# A minibinder for NimA, swap by swap

The target was the nitroimidazole reductase NimA from Streptomyces.

Target sequence: MYRNDGFRELARQECLRLLAEVPVGRIVHTRQALPAVLPVNFCLDDDSAVLLRTAADSELAHAVDGSVVAFEADQVDAAAHSGWSVVVTGSAMVITDAAEHERLVRTGPLSWVPSPSEVFIRIEPELVTGRELVGGRSLYGLHIPS

Starting minibinder: GRSLSEDSEANARRKLKLLDRLRRQAKKKFGDDLDLDDLFDRVRSRLPEFSDAESTIILLALQALVSSPRKEYREGYDRAKEQFDRMERAAQ

Backbone model:
């Protein structure tokens, strides 16, 4: 449904498609009753769950295992005044199954900072919300040429 | 695709599944607590009516409560209840 403030609400499947277009998002979780936000590399698995790769001894893995978290990704075109954002809310779990871990090493998100001991965190996309800014209205309803 | 009522029902089931997970964790950590049971019952009755964005707010507030040390329980409970009460008033 489109709002008069220039945002269009996105359906679940549109959100999941958009998430596949970017390699970085932010995991939002609770630490000591406060929000904590960390940029992370991610991808979606075949079931559209959010997959993160992080160091095995990381504070993130310990903090989020078994917890409900949020995950946000976006893409903004500042020149066109357009873009989208998607928030996933769901249960996070650290992948401990050895066969699944091996599969994710081959097919999961790339690590931009390699570590010899990594773990994967999977976030189930239970709630998915998204908004799209479809471009500011120009004086003529067109892209503004430079 | 599917009817709008089926999509709404699936969405409500997902929200309630998350809530039930939190409730089980809360019971394991804090035991039987009448105030907390009442809060979860009230949230359960309204959660299907909230938007997904609103639902995320209250679910994360409850996760914050569940993650709090036991000695800070009362403060966490008060914050989660205040958040929910504000959302409930705004929905009227």
């Amino acid at each position: 449904m489109y709002r008069n403030d220039g945002f269009r609400e996105l359906a679940r499947q549109e959100c999941l498609r958009l998430l596949a277009e970017v390699p970085v998002g932010r995991i939002v979780h609770t630490r000591q009753a406060l929000p904590a936000v960390l940029p992370v590399n991610f991808c979606l698995d075949d079931d559209s769950a959010v997959l993160l790769r992080t160091a095995a001894d990381s504070e993130l893995a310990h903090a989020v295992d078994g917890s409900v978290v949020a995950f946000e990704a976006d893409q903004v075109d500042a020149a066109a005044h357009s873009g989208w954002s998607v928030v996933v809310t769901g249960s996070a779990m650290v992948i401990t199954d050895a066969a699944e871990h091996e599969r994710l090493v081959r097919t999961g998100p790339l690590s931009w900072v390699p570590s010899p001991s990594e773990v994967f965190i999977r976030i189930e996309p239970e709630l998915v919300t998204g908004r799209e800014l479809v471009g500011g209205r120009s004086l003529y309803g067109l892209h503004i040429p430079s | 695709g599917r009817s709008l009522s089926e999509d709404s029902e699936a969405n409500a089931r997902r929200k309630l599944k998350l809530l039930d997970r939190l409730r089980r964790q809360a019971k394991k950590k804090f035991g039987d607590d009448l105030d907390l049971d009442d809060l979860f019952d009230r949230v359960r009755s309204r959660l299907p009516e909230f938007s997904d964005a609103e639902s995320t707010i209250i679910l994360l507030a409850l996760q914050a409560l569940v993650s709090s040390p036991r000695k800070e329980y009362r403060e966490g409970y008060d914050r989660a209840k205040e958040q929910f009460d504000r959302m409930e008033r705004a929905a009227q």

Every structure and binding outcome here was predicted by computer, and none was measured.

## Helix 1 and the far end of helix 3

Our first trial was L18F/R21N, and with these swaps, predicted engagement was badly impaired. The binder's Leu18 had nestled against the target's Gly90, Glu126 and Leu127, while Arg21 hydrogen-bonded to the backbone of target Gly66. The variant found no reliable placement, so a crowding ring and a lost bond were both possible causes. The starting design remained the template, our running best.

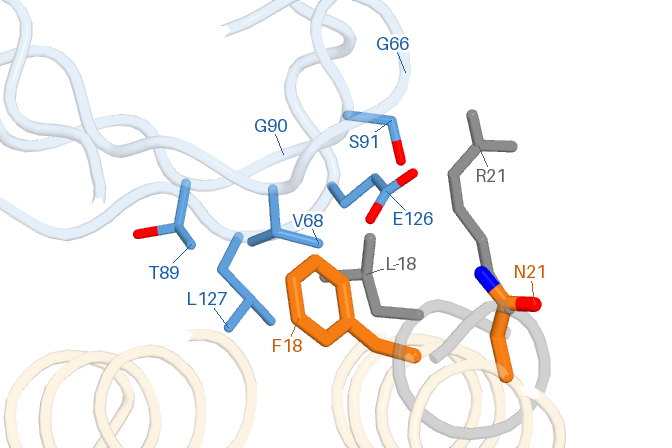
L18F/R21N near target Gly66, Gly90, Glu126 and Leu127, with old side chains gray, new ones orange and target residues blue. The close-ups each come from a single predicted structure, whose polar contacts are dashed; the text goes by what most predictions agree on, which may be fewer bonds.

L22I was worth a look, because it improved predicted binding. Both side chains met target Val68, but nearby on helix 1, Leu18 gained contacts with target Val68 and Thr89. Isoleucine's shape perhaps let the helix sit more snugly. This became the template.

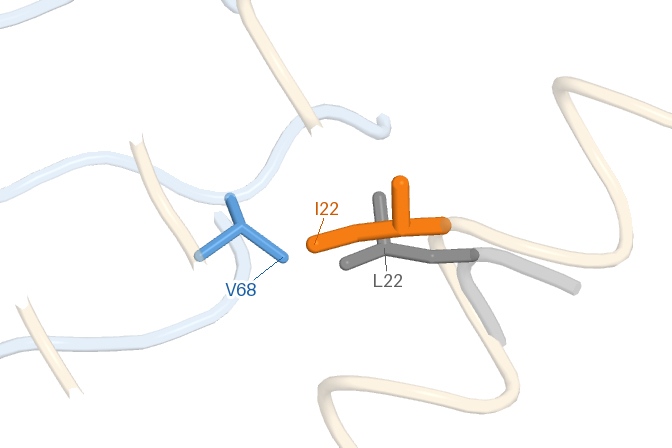
L22I beside target Val68.

For Q25G/E54K, computed binding was about unaltered. On the binder, Gln25 in helix 1 had only grazed target Gly66 and Ser67, and glycine held no contact. Position 54 in helix 3 made no lasting contact with either charge. We kept the template.

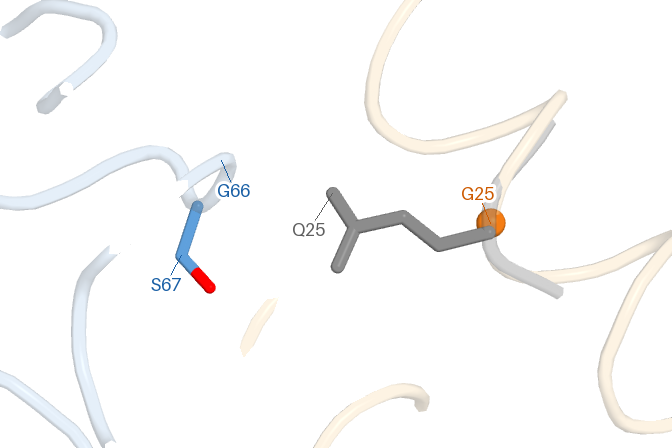
Q25G near target Gly66 and Ser67.

Once D7R/A64G was in the sequence, expected affinity was higher. The binder's loop position 7 had no stable contact before or after. In helix 3, Gly64 merely brushed target Thr30, where alanine had rested, and Leu60 lost target Val68. These contacts did not explain the gain. Both swaps entered the template.

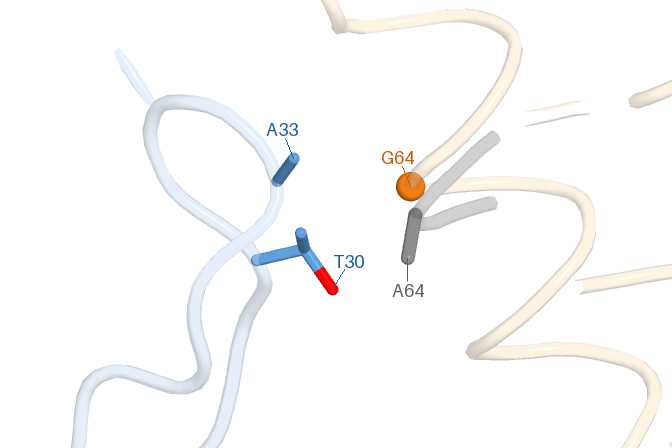
A64G near target Thr30 and Ala33.

## Where both helices met the target's strands

When the binder took on D52F/Q63L, its modelled engagement fell sharply. In helix 3, Asp52 had touched target Thr129, while Gln63 lay against target Ser67 and hydrogen-bonded to the backbone of Val68. No dependable complex emerged. Greasy side chains perhaps suited these polar spots poorly, though neither swap was tested alone. Both were dropped.

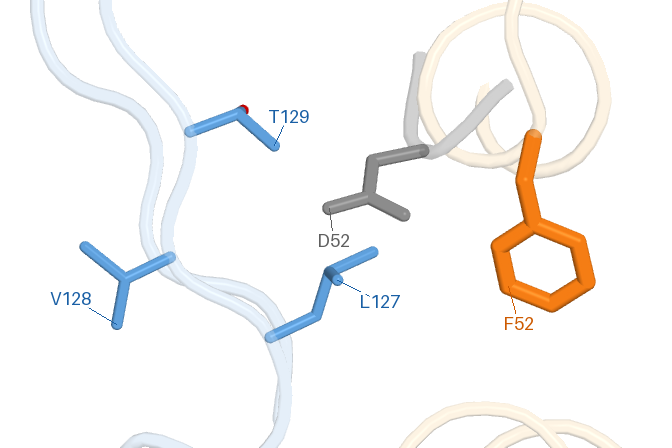
D52F near target Leu127, Val128 and Thr129.

T56I merited a look, because it impaired predicted binding. Thr56, in the binder's helix 3, had hydrogen-bonded to target Thr89. Isoleucine, which has no hydroxyl, leaned on target Leu127 instead. Binder Asn11 also reached Leu127, and Arg21 gained a salt bridge to target Glu126, but these apparently did not compensate. The template stood.

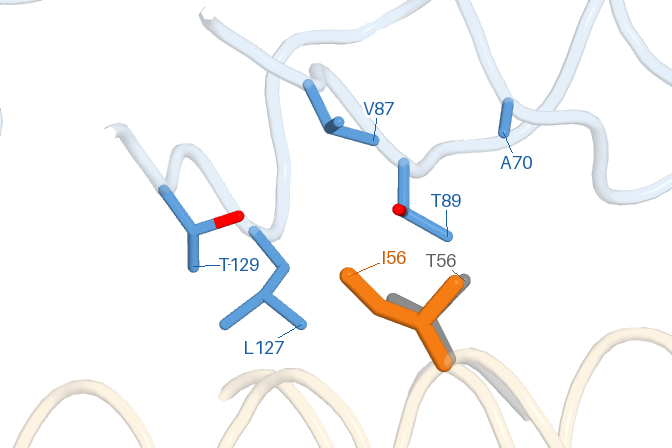
T56I among target Thr89, Leu127 and Thr129.

The computation for L18Y/T56V gave much weaker binding. The binder's Leu18 had fitted among target Val68, Thr89, Gly90, Glu126 and Leu127, where tyrosine may have been too bulky. Valine kept Thr56's shape but removed its hydroxyl. With no trustworthy structure, the blame could not be divided, and we kept neither swap.

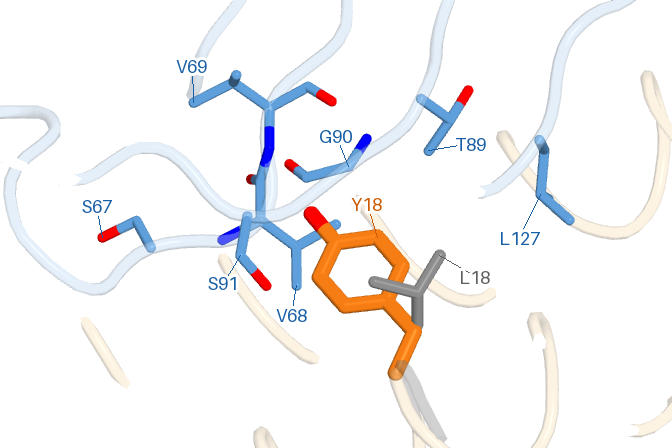
L18Y laid onto the template's pose, near target Val68, Thr89, Gly90 and Leu127.

With K17Q/L60Y in the sequence, predicted affinity was far lower. The binder's Lys17 had formed a salt bridge with target Glu126, and Leu60 had rested on target Val69. The variant could not be placed with confidence. Losing the charge or adding a large ring might each have hurt, and both swaps were discarded.

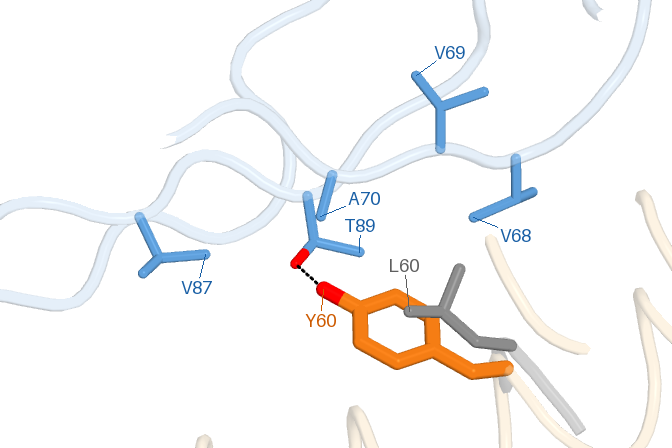
L60Y near target Val68, Val69 and Ala70.

When the binder took on N11E, its predicted engagement was largely preserved. Asn11 in helix 1 had only skimmed target Leu127, and glutamate found no lasting partner, so there seemed little to lose. The template was unchanged.

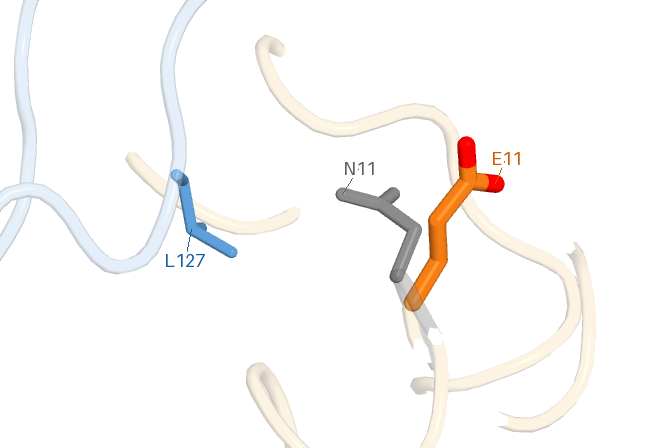
N11E near target Leu127.

R21H/L60Q deserved attention, because it weakened modelled binding. Binder position 21 traded a hydrogen bond with target Ser91 for one with the Gly66 backbone. Polar Gln60 gave up leucine's contact with target Val69, only brushing Ala70 and Thr89. The binder's Arg14 and Ser67 gained contacts, but Thr56 lost its bond to target Thr89. The losses along helix 3 plausibly outweighed the gains, and the template stayed.

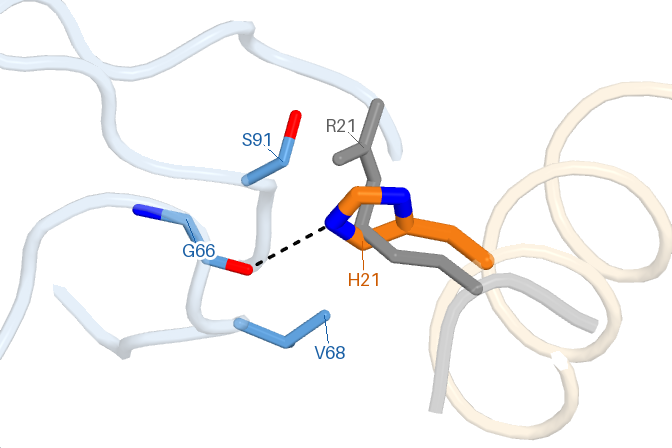
R21H near target Gly66, Val68 and Ser91.

For R21K, computed binding stayed about the same. The binder's lysine still lay against target Ser91, without arginine's hydrogen bond, which suggested that this bond was dispensable. The template kept arginine.

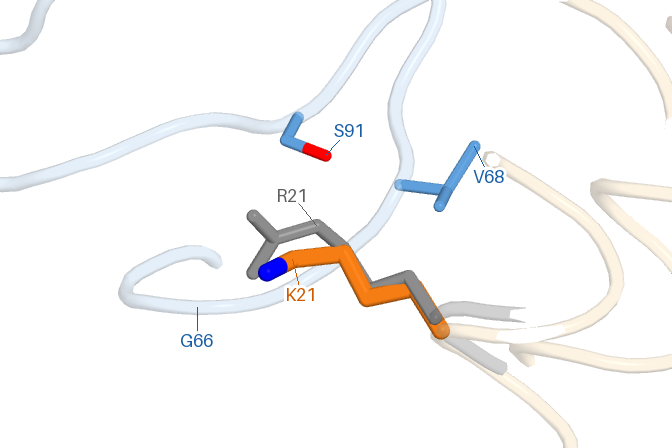
R21K near target Gly66, Val68 and Ser91.

## Helix 3 along the target's Thr89 and Val128

Once D52N/A53D was in place, predicted affinity was higher. The binder's Asp52 had touched target Thr129, whereas Asn52 met Leu127 and hydrogen-bonded to the backbone of Val128. Binder Asp53 took over the Thr129 contact, where alanine had made none. An amide can donate a hydrogen bond as a carboxylate cannot, which may have helped, but the credit belonged to the pair. Both joined the template.

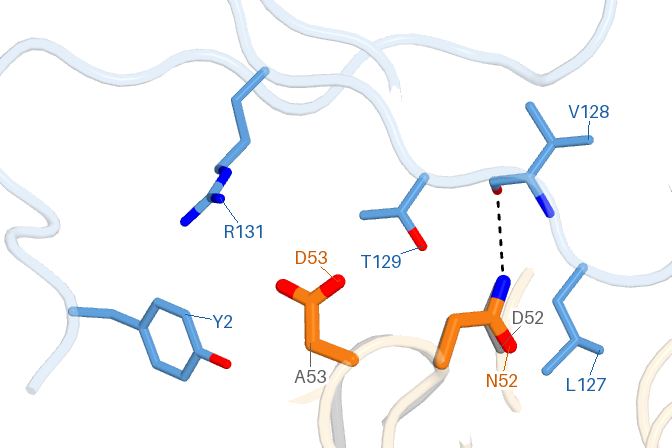
D52N/A53D near target Leu127, Val128, Thr129 and Arg131.

When the binder took on T56I/S67Q, its expected engagement was greatly impaired. Gln67, late in helix 3, went beyond serine's faint touch, hydrogen-bonding to the target's own Ser67 and the backbone of its Ala63. But Ile56 met target Thr89 without a hydrogen bond, binder Leu18 lost Thr89, and Asn52 lost both its contacts. The new bonds apparently could not cover those losses, so the template held.

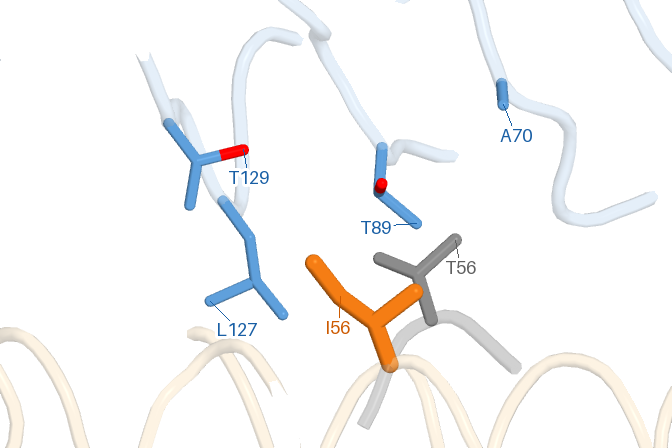
T56I near target Ala70, Thr89, Leu127 and Thr129.

T56I/P69T was worth examining, because it severely impaired predicted binding. The binder's Ile56 left target Thr89 for Val87 and Leu127, while loop position 69 had no stable contact either way. Binder Arg7, Asn11 and Arg14 gained contacts, but Leu18 lost target Leu127 and Asn52 again let go. Neither swap was kept.

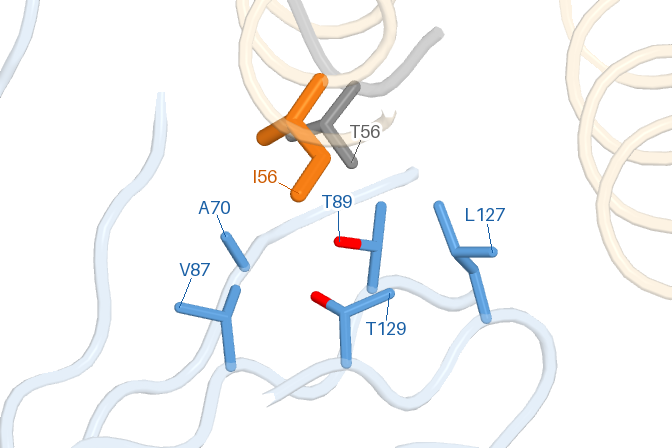
T56I near target Val87, Thr89 and Leu127.

## Helix 1's charged residues and the middle of helix 3

The computation for R13K/Y77F gave essentially unaltered binding. These were conservative swaps in the binder's helices 1 and 4, and neither position held a target contact before or after. We stayed with the template.

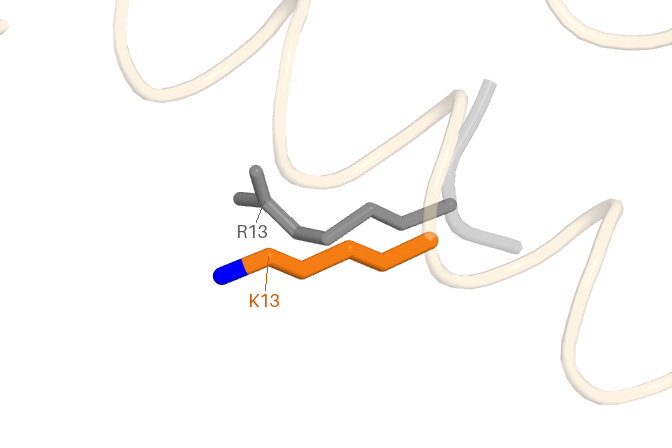
R13K, with no target residue close enough to draw.

With K17R/T56I in the sequence, modelled affinity was lower. The binder's Arg17 kept the salt bridge to target Glu126, though not lysine's close packing, and Ile56 touched target Thr89 without bonding. Binder Asn52 and Leu60 gained contacts with target Thr129 and Val68, but lost their hydrogen bonds to Val128 and Thr30. The missing hydroxyl was again a likely cause, and the template stood.

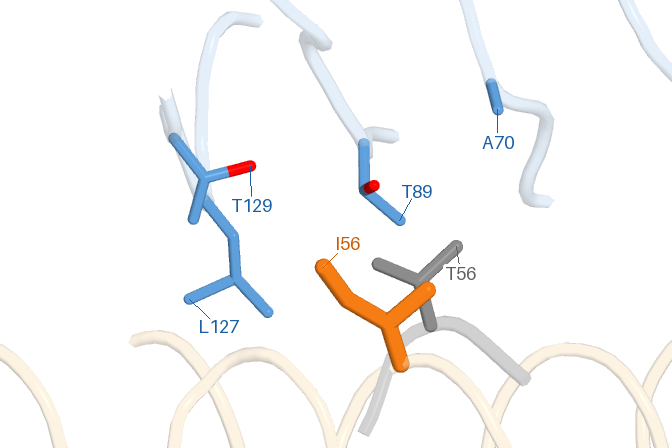
T56I among target Ala70, Thr89, Leu127 and Thr129.

When the binder took on R14Q, its predicted engagement was impaired. You might have expected a gain, since binder Arg14 had sat near the like charge of target Arg12. Glutamine still touched target Glu126, but binder Lys17 lost its packing there, and Asn52 lost target Leu127 while gaining a hydrogen bond to Thr129. Arginine perhaps helped seat the helix, and it stayed in the template.

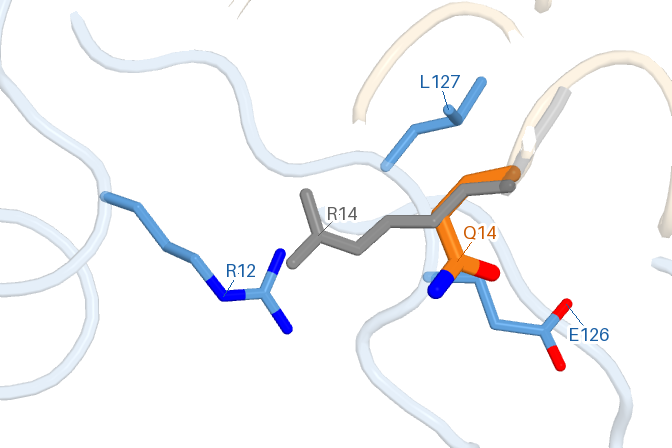
R14Q near target Arg12, Glu126 and Leu127.

K17R/T56V was worth a look, because it greatly weakened computed binding. The binder's Arg17 preserved the bridge to target Glu126, while Val56 touched target Thr89 with no hydrogen bond. Binder Leu60 gained target Val68, but Leu18 lost Thr89 and Asn52 lost both its contacts. Threonine's shape alone seemed insufficient, though valine was never tested by itself. Neither swap was carried forward.

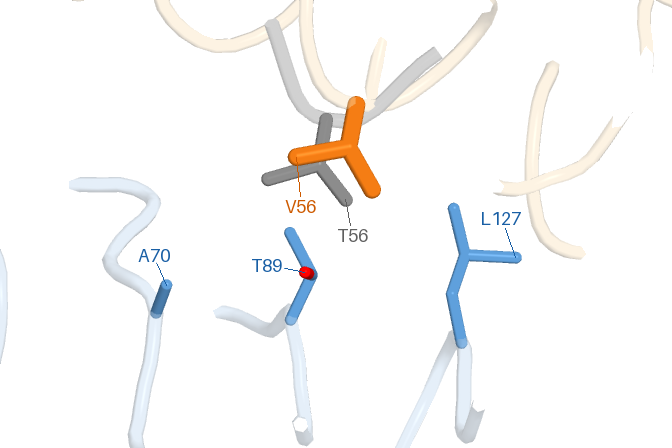
T56V near target Ala70, Thr89 and Leu127.

## The whole interface

The best design carried D7R/L22I/D52N/A53D/A64G. It was predicted to bind far better than the start, with a confidently modelled interface.

Final sequence: GRSLSERSEANARRKLKLLDRIRRQAKKKFGDDLDLDDLFDRVRSRLPEFSNDESTIILLALQGLVSSPRKEYREGYDRAKEQFDRMERAAQ

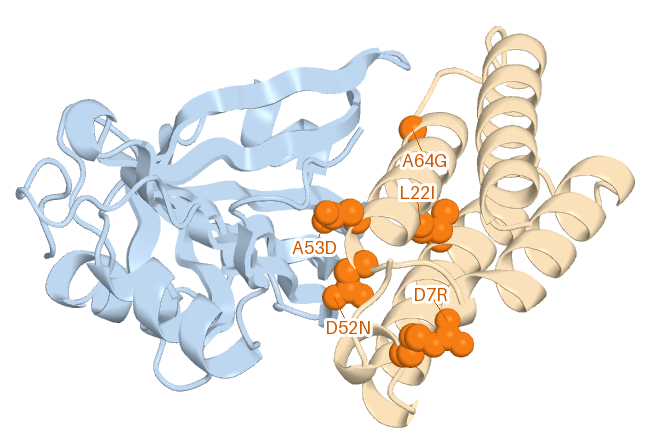
The final complex, with the target pale blue, the binder pale orange and side chains that differ from the start as orange spheres.

So what did NimA want from a binder? The predictions favored two helices laid across its strands, with an aliphatic center: Leu18 among target Val68, Thr89 and Leu127, Ile22 on Val68, and Leu60 on Val69. Around that center, they favored Arg14, a positive Lys17 facing target Glu126, and arginine or lysine at 21 beside target Ser91.

On helix 3, they favored polar partners. The clearest case was Thr56, bonded to target Thr89, since every variant without it fared worse. The Asn52 and Asp53 pair served target Leu127 through Thr129, and Gln63 bonded to the backbone of target Val68.

The predictions argued against isoleucine or valine at binder position 56 and glutamine at 14. Less firmly, because these came only in paired swaps, they also argued against aromatic rings at 18, 52 or 60, glutamine at 60 and leucine at 63.